The target was an archaeal protein containing an ArnR1-like winged helix-turn-helix domain. Its binding site lay mostly on helices, where a hydrophobic surface was bordered by charged side chains.

Target sequence: MHYKREGLDIIMMLLSSMKERRTITQIMHAARLDTRTSSKYVQILLKRGLIERIDDGGGRVCYNITEKGSRFLLLCEELKNILKDNASEEISLIYI

Starting minibinder, 89 residues: MSEEEKKEIKKKKNKKAIKLLLRILKFLEDNPGDDFLFPLLMESALRALNELIKVGDEGDRRELRKIAKRFKKVAKKNGIDVSKFKFAQ

In silico complex, binder last:
């Protein structure tokens, strides 16, 4: 039974990949996640206002990081660096 | 690099960590709600804070404990369960 969630590490990877406009397929590839898992994370990020949905007019739906998402990502990156420097590198961000 | 140089670098990083924790606290205070995602950042910050209390000098520990109280207050206000976190005294 796998109760460990990749937690904030996956969120950080997804947000970083969406610094440029990304389709769901590009997000799946960047995160190496299946369609169901990728869609679940995208919905979470949308609900929290960390990314936004952009219709490009050609029938493609894209996602892009918001200003709030960029601030969240920066704080997470700096926090991870501090944890790496001050404690075991094996300490992961909290699972949910 | 000598052990003394490593120790000095770590003290400087601890002071930067305190500043970061204050920025995280400000972000969470400014973005209230029952946002599921922000508990992830809160819990990670609390873990970092607890580690820093263990290794900090007396002045840093005092400040970190004040910050911890503010984090817990924000968590309770937003319905985030932090009862499993027991900070070093």
């Amino acid at each position: 039974m796998h109760y460990k969630r990749e937690g904030l590490d996956i969120i950080m990877m997804l947000l970083s990949s969406m610094k440029e406009r990304r389709t769901i397929t590009q997000i799946m590839h960047a995160a190496r996640l299946d369609t169901r898992t990728s869609s679940k994370y995208v919905q979470i990020l949308l609900k929290r206002g960390l990314i936004e949905r952009i219709d490009d007019g050609g029938g493609r739906v894209c996602y892009n990081i918001t200003e709030k998402g960029s601030r969240f990502l920066l704080l997470c990156e700096e926090l991870k660096n501090i944890l790496k420097d001050n404690a075991s590198e094996e300490i992961s961000l909290i699972y949910i | 690099m000598s052990e003394e140089e490593k120790k000095e670098i770590k003290k400087k990083k601890n002071k930067k960590a305190i500043k970061l924790l204050l920025r995280i606290l400000k972000f969470l205070e400014d973005n209230p709600g029952d946002d599921f995602l922000f508990p992830l950042l809160m819990e990670s910050a609390l873990r970092a804070l607890n580690e820093l209390i263990k290794v900090g000098d007396e002045g840093d520990r005092r400040e970190l404990r004040k910050i911890a109280k503010r984090f817990k207050k924000v968590a309770k206000k937003n319905g985030i369960d932090v009862s499993k976190f027991k900070f070093a005294q």

In the starting design, the binder's first helix laid Leu20, Ile24 and Phe27 along the target helix bearing Phe72, Leu75, Leu79 and Ile82. Its second helix met the same surface and also reached target Leu8, Ile11 and Ile44, while the connecting loop lay near target Arg48 and Lys68. All structures and outcomes described here came from computational prediction, not from experiment.

## Mutant 1: I24N

The edit I24N put a polar amide in the first helix, where isoleucine had packed against target Leu75 and Leu79. The mutant was a poorer predicted binder and was discarded. Asn24 still met both leucines, but the binder shifted, probably because they offered the amide no side-chain hydrogen bonds to repay its burial.

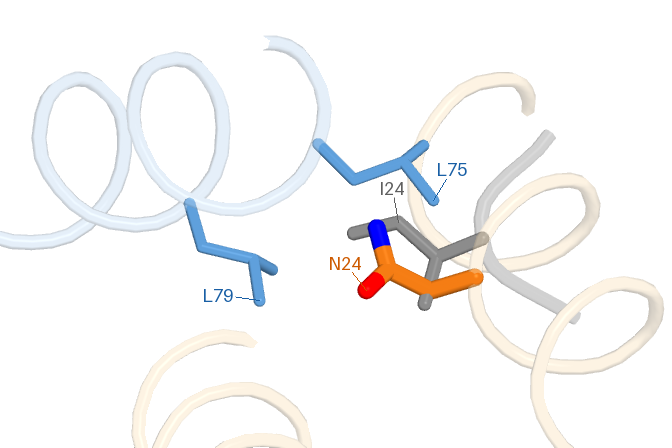
I24N beside target Leu75 and Leu79, with the old side chain gray, the new one orange and target residues blue. Each close-up shows one of several predicted models, with close polar atoms joined by dashes; some don't hold up in repeat predictions, and the text doesn't count them.

## Mutant 2: S44R

In the second helix, S44R replaced a small serine that touched target Leu79. Predicted affinity rose, and this mutant became the parent sequence. The binder shifted, with Arg44 forming salt bridges to target Glu6 and Asp9 and resting against Leu8, Leu79 and Leu83. Arginine likely suited this boundary because its long aliphatic stem could cover the leucines while its charged tip reached the acids.

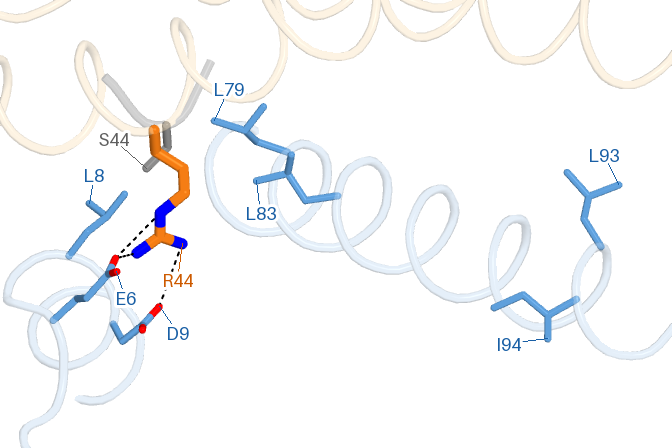
S44R with target Glu6, Leu8, Asp9, Leu79 and Leu83.

## Mutant 3: L40M

The edit L40M altered a second-helix leucine that lay against target Gly7 and Leu8. It was predicted to be tolerated, with no gain, and was not kept. Met40 made the same contacts, as might be expected of a flexible hydrophobic residue of similar size.

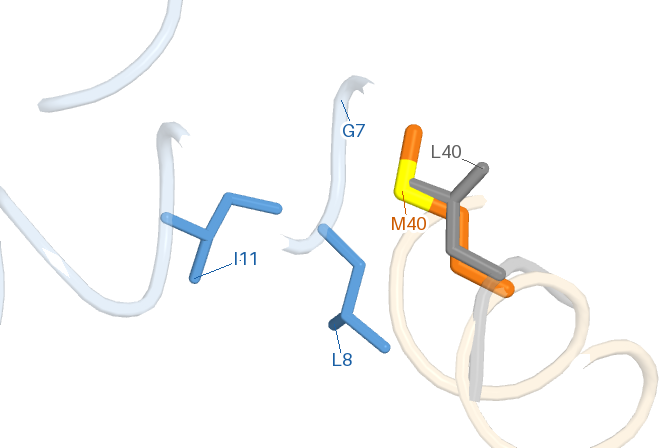
L40M with target Gly7, Leu8 and Ile11.

## Mutant 4: D34E

In the binder's loop, D34E lengthened an acidic side chain that only grazed target Arg48. Predicted affinity hardly moved, so Asp34 stayed. Glutamate made equally marginal contact, suggesting that extra reach with the same charge added little.

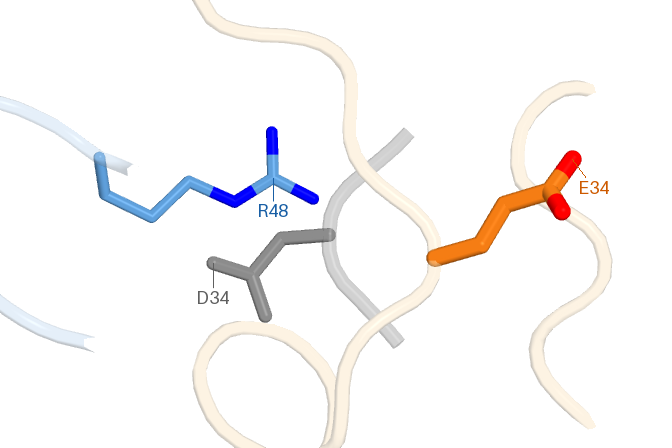
D34E with target Arg48.

## Mutant 5: L37I and R47P

Two second-helix edits, L37I and R47P, were made together. Leu37 had nestled among target Ile11, Ile44, Leu45, Arg48 and Leu50, and Arg47 had formed a salt bridge with target Glu6. The pair was predicted to be neutral, and neither edit was retained.

Ile37 met target Arg48 and Phe72, Pro47 met target Ile94, and binder Phe36 traded target Tyr41 for Ile11 and Arg48. Repacking may have offset the lost salt bridge and proline's usual cost in a helix, but the effects of the two edits could not be separated.

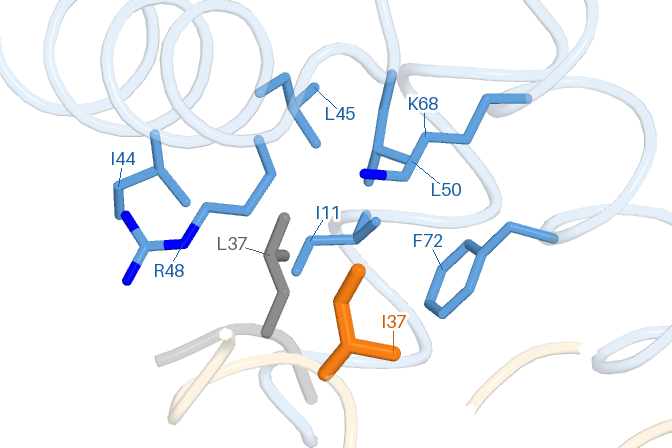
L37I with target Ile11, Ile44, Leu45, Arg48, Leu50 and Phe72.

## Mutant 6: F36N

The loop edit F36N removed an aromatic ring from contact with target Tyr41 and Ile44. Predicted binding was essentially unchanged, and the parent sequence stood. Asn36 merely brushed target Ile44, so the ring's packing was apparently dispensable.

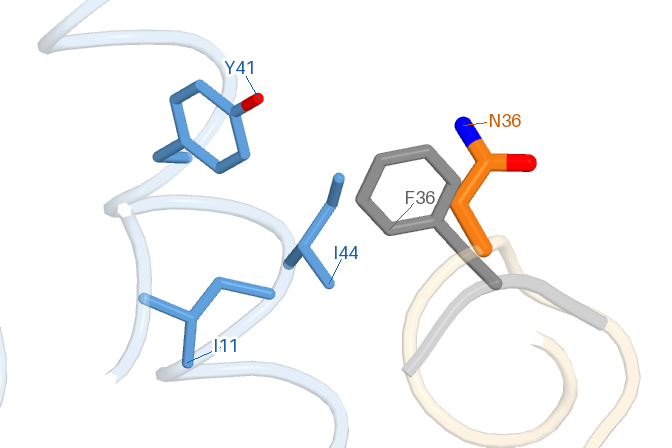
F36N with target Ile11, Tyr41 and Ile44.

## Mutant 7: L37R

With L37R, arginine replaced the second-helix leucine seated among target Ile11, Ile44, Leu45, Arg48 and Leu50. Predicted affinity fell sharply, and the edit was rejected. Arg37 found no stable contact with the target. A largely hydrophobic pocket flanked by Arg48 probably could not accommodate a positive charge, whereas the isoleucine in mutant 5 had preserved the position's nonpolar character.

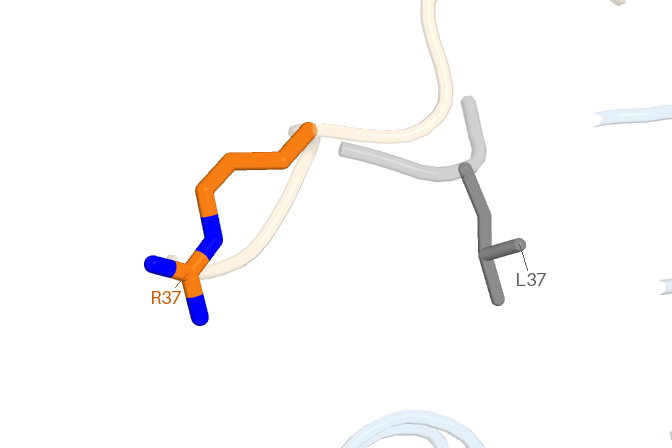
L37R, with the previous binder superimposed on the new pose.

## Mutant 8: L40Y

The edit L40Y introduced an aromatic ring where the second-helix leucine met target Gly7 and Leu8. It was predicted to weaken binding, so Leu40 remained. Tyr40 touched the same residues, and contacts alone did not explain the decline. Because methionine had been tolerated, tyrosine's rigid bulk or polar hydroxyl may have fitted poorly so close to the target helix.

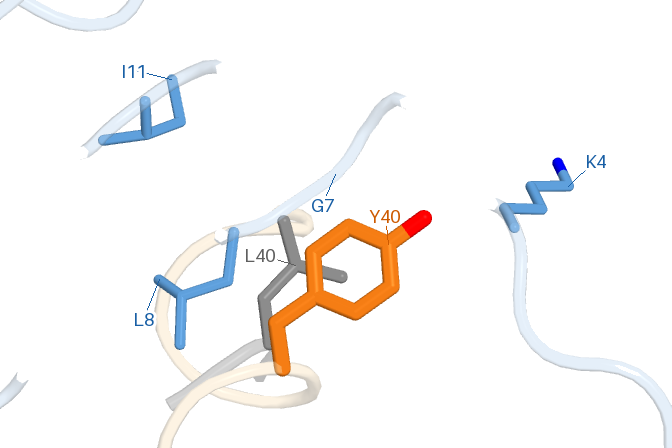
L40Y with target Lys4, Gly7, Leu8 and Ile11.

## Mutant 9: E51V

Farther along the second helix, E51V replaced a glutamate that scarcely reached target Asn86. The result was a better predicted binder, which became the parent sequence. Val51 packed against target Asn86 and Glu90, while binder Arg47, Leu52 and Val55 gained contacts with target Leu83, Ile82 and Glu89, respectively. Removing a negative charge near target Glu89 and Glu90 plausibly let this part of the helix settle closer.

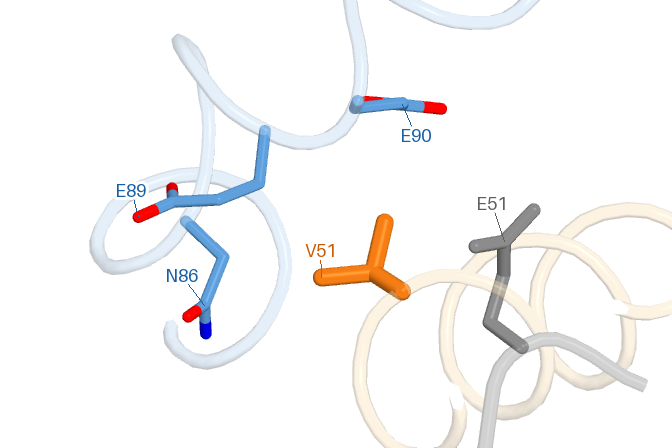
E51V with target Asn86, Glu89 and Glu90.

## Mutant 10: N14Q

The edit N14Q lengthened a first-helix residue that had no persistent target contact. Predicted affinity stayed level, and the edit was dropped. Gln14 also failed to engage the target, consistent with a position outside the interface.

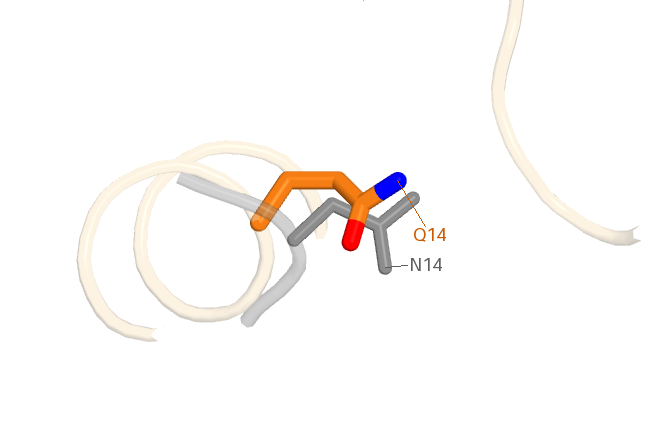
N14Q on the binder's first helix.

## Mutant 11: R23L

In the first helix, R23L replaced an arginine that leaned on target Leu75 and formed a salt bridge with target Glu78. The edit was predicted to be tolerated but was not adopted. Leu23 kept the Leu75 contact without the salt bridge, which suggested that the charge pair contributed little.

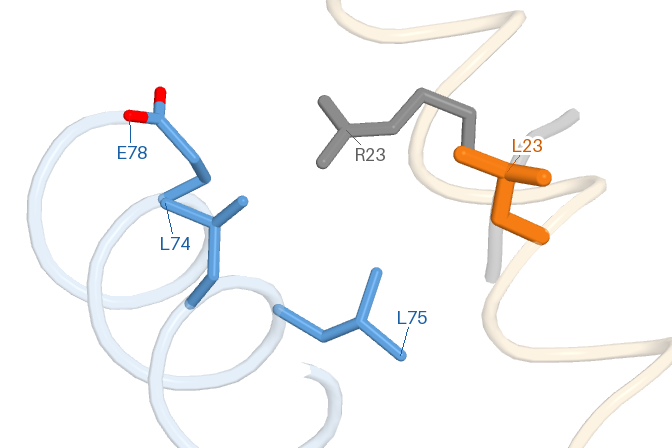
R23L with target Leu74, Leu75 and Glu78.

## Mutant 12: R23E

The edit R23E reversed the charge of the same arginine, again next to target Leu75 and Glu78. This mutant was neither a better nor a poorer predicted binder, and Arg23 stayed. Glu23 only skimmed target Arg71 and Leu75, and the binder's contacts around target Arg48 rearranged. Together, the two edits implied that position 23 was a permissive site at the rim.

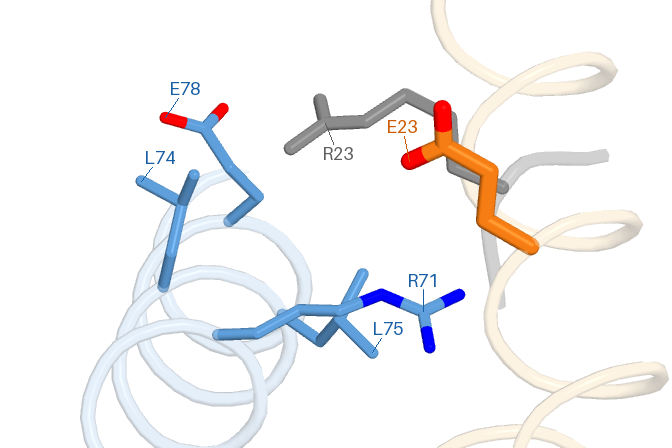
R23E with target Arg71, Leu74, Leu75 and Glu78.

## Mutant 13: L52I

With L52I, a second-helix leucine touching target Ile82 was exchanged for its isomer. There was no appreciable change in predicted affinity, and the parent sequence was retained. Ile52 still met Ile82, so either hydrophobic shape seemed adequate.

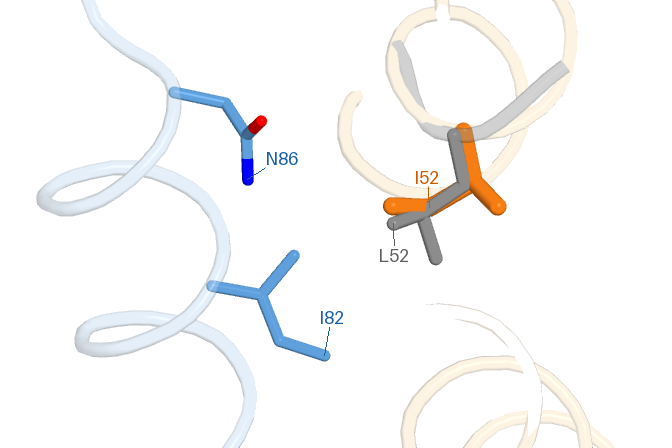
L52I with target Ile82 and Asn86.

## Mutant 14: A45V

The edit A45V enlarged a second-helix alanine in glancing contact with target Leu79. It was predicted to make little difference and was set aside. Although contacts changed elsewhere, Val45 still only grazed Leu79, so the added bulk probably filled no useful space.

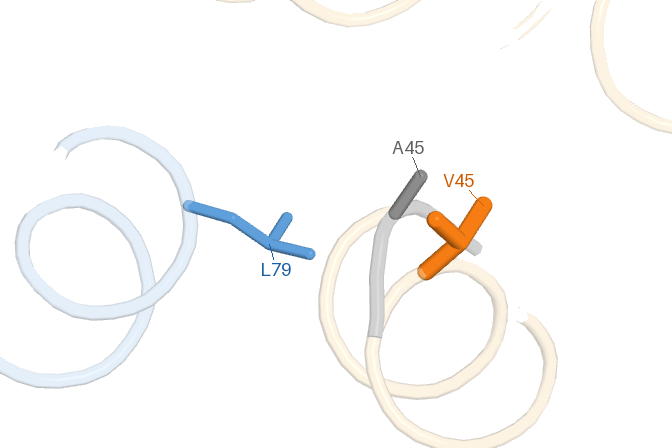
A45V with target Leu79.

## Mutant 15: N31Q and A48V

This mutant combined N31Q in the loop with A48V in the second helix. Asn31 had hydrogen-bonded to target Lys68, and Ala48 had touched target Leu83. Together the edits were predicted to strengthen binding, and both entered the parent sequence.

Val48 contacted target Leu79, Ile82 and Leu83, while Gln31 hydrogen-bonded to target Arg48 as well as Lys68. The backbone of binder Pro32 and Gly33 also bonded to Arg48, although binder Asp35 lost its salt bridge there. Fuller hydrophobic packing, better loop hydrogen bonding or both could have been responsible, since neither edit was tested alone.

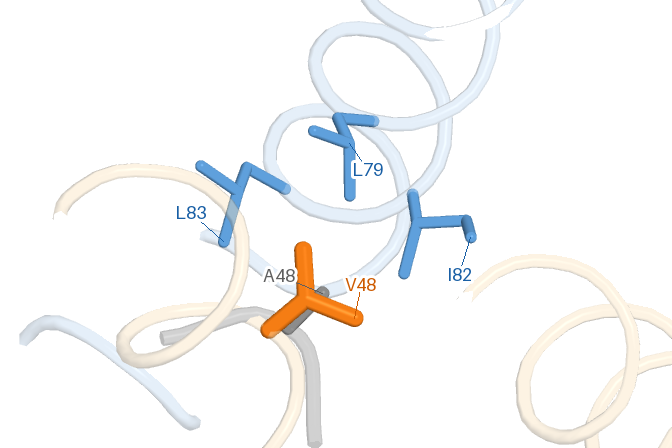
A48V with target Leu79, Ile82 and Leu83.

## Mutant 16: R47M

The edit R47M replaced a second-helix arginine that by now formed salt bridges with target Glu6 and Glu90 and lay against Leu83. It was predicted to be damaging and was not carried forward. Met47 touched target Leu83 and Leu93, but the salt bridges vanished, the binder shifted, and its Gln31 and Pro32 lost their hydrogen bonds to target Arg48.

Arginine had been replaced without net cost in mutant 5, but alongside another edit and before it paired with Glu90. Its charge may therefore have become more valuable as the interface developed.

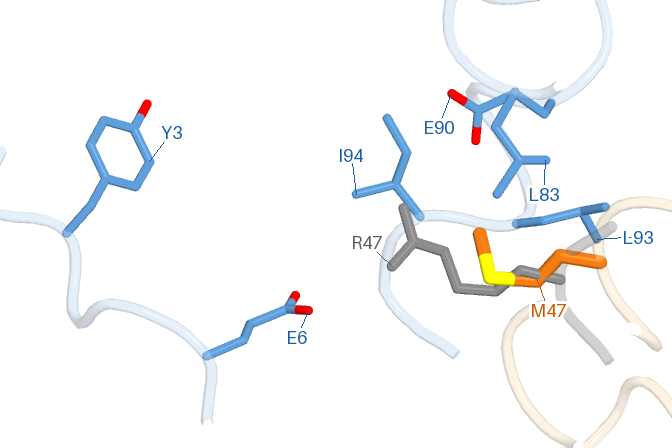
R47M with target Glu6, Leu83, Glu90 and Leu93.

## What the predictions favored

The best design was mutant 15, which carried N31Q, S44R, A48V and E51V and was a far better predicted binder than the starting design. Its interface was modelled with confidence.

Final sequence: MSEEEKKEIKKKKNKKAIKLLLRILKFLEDQPGDDFLFPLLMERALRVLNVLIKVGDEGDRRELRKIAKRFKKVAKKNGIDVSKFKFAQ

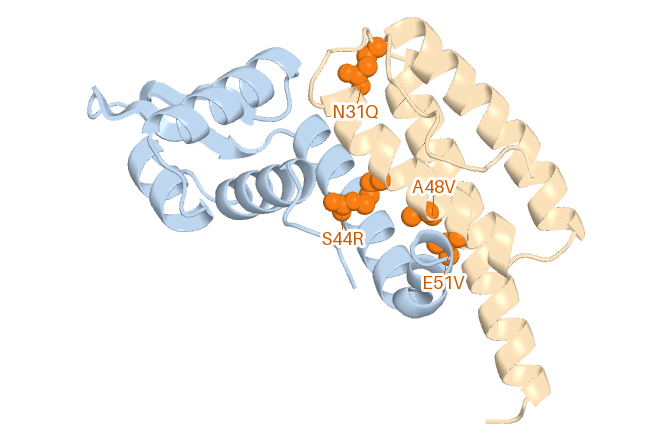
The final complex, with the target pale blue, the binder pale orange and side chains that differ from the start as orange spheres.

The predictions favored a hydrophobic center. Binder position 24 called for a nonpolar side chain against target Leu75 and Leu79, position 37 for an aliphatic one near target Ile11 and Ile44, and position 40 for leucine or methionine against target Gly7 and Leu8. Asparagine at 24, tyrosine at 40 and especially arginine at 37 were choices to avoid.

Toward the target's acidic border of Glu6, Asp9, Glu89 and Glu90, the predictions favored arginine at binder position 44, valine over glutamate at 51 and, in the final interface, arginine over methionine at 47. Binder Val48 on the hydrophobic surface and Gln31 beside target Arg48 and Lys68 were favored as a pair. Binder positions 14, 23, 34, 36, 45 and 52 accepted the edits tried without predicted benefit, so a visible contact did not always mark a side chain that mattered.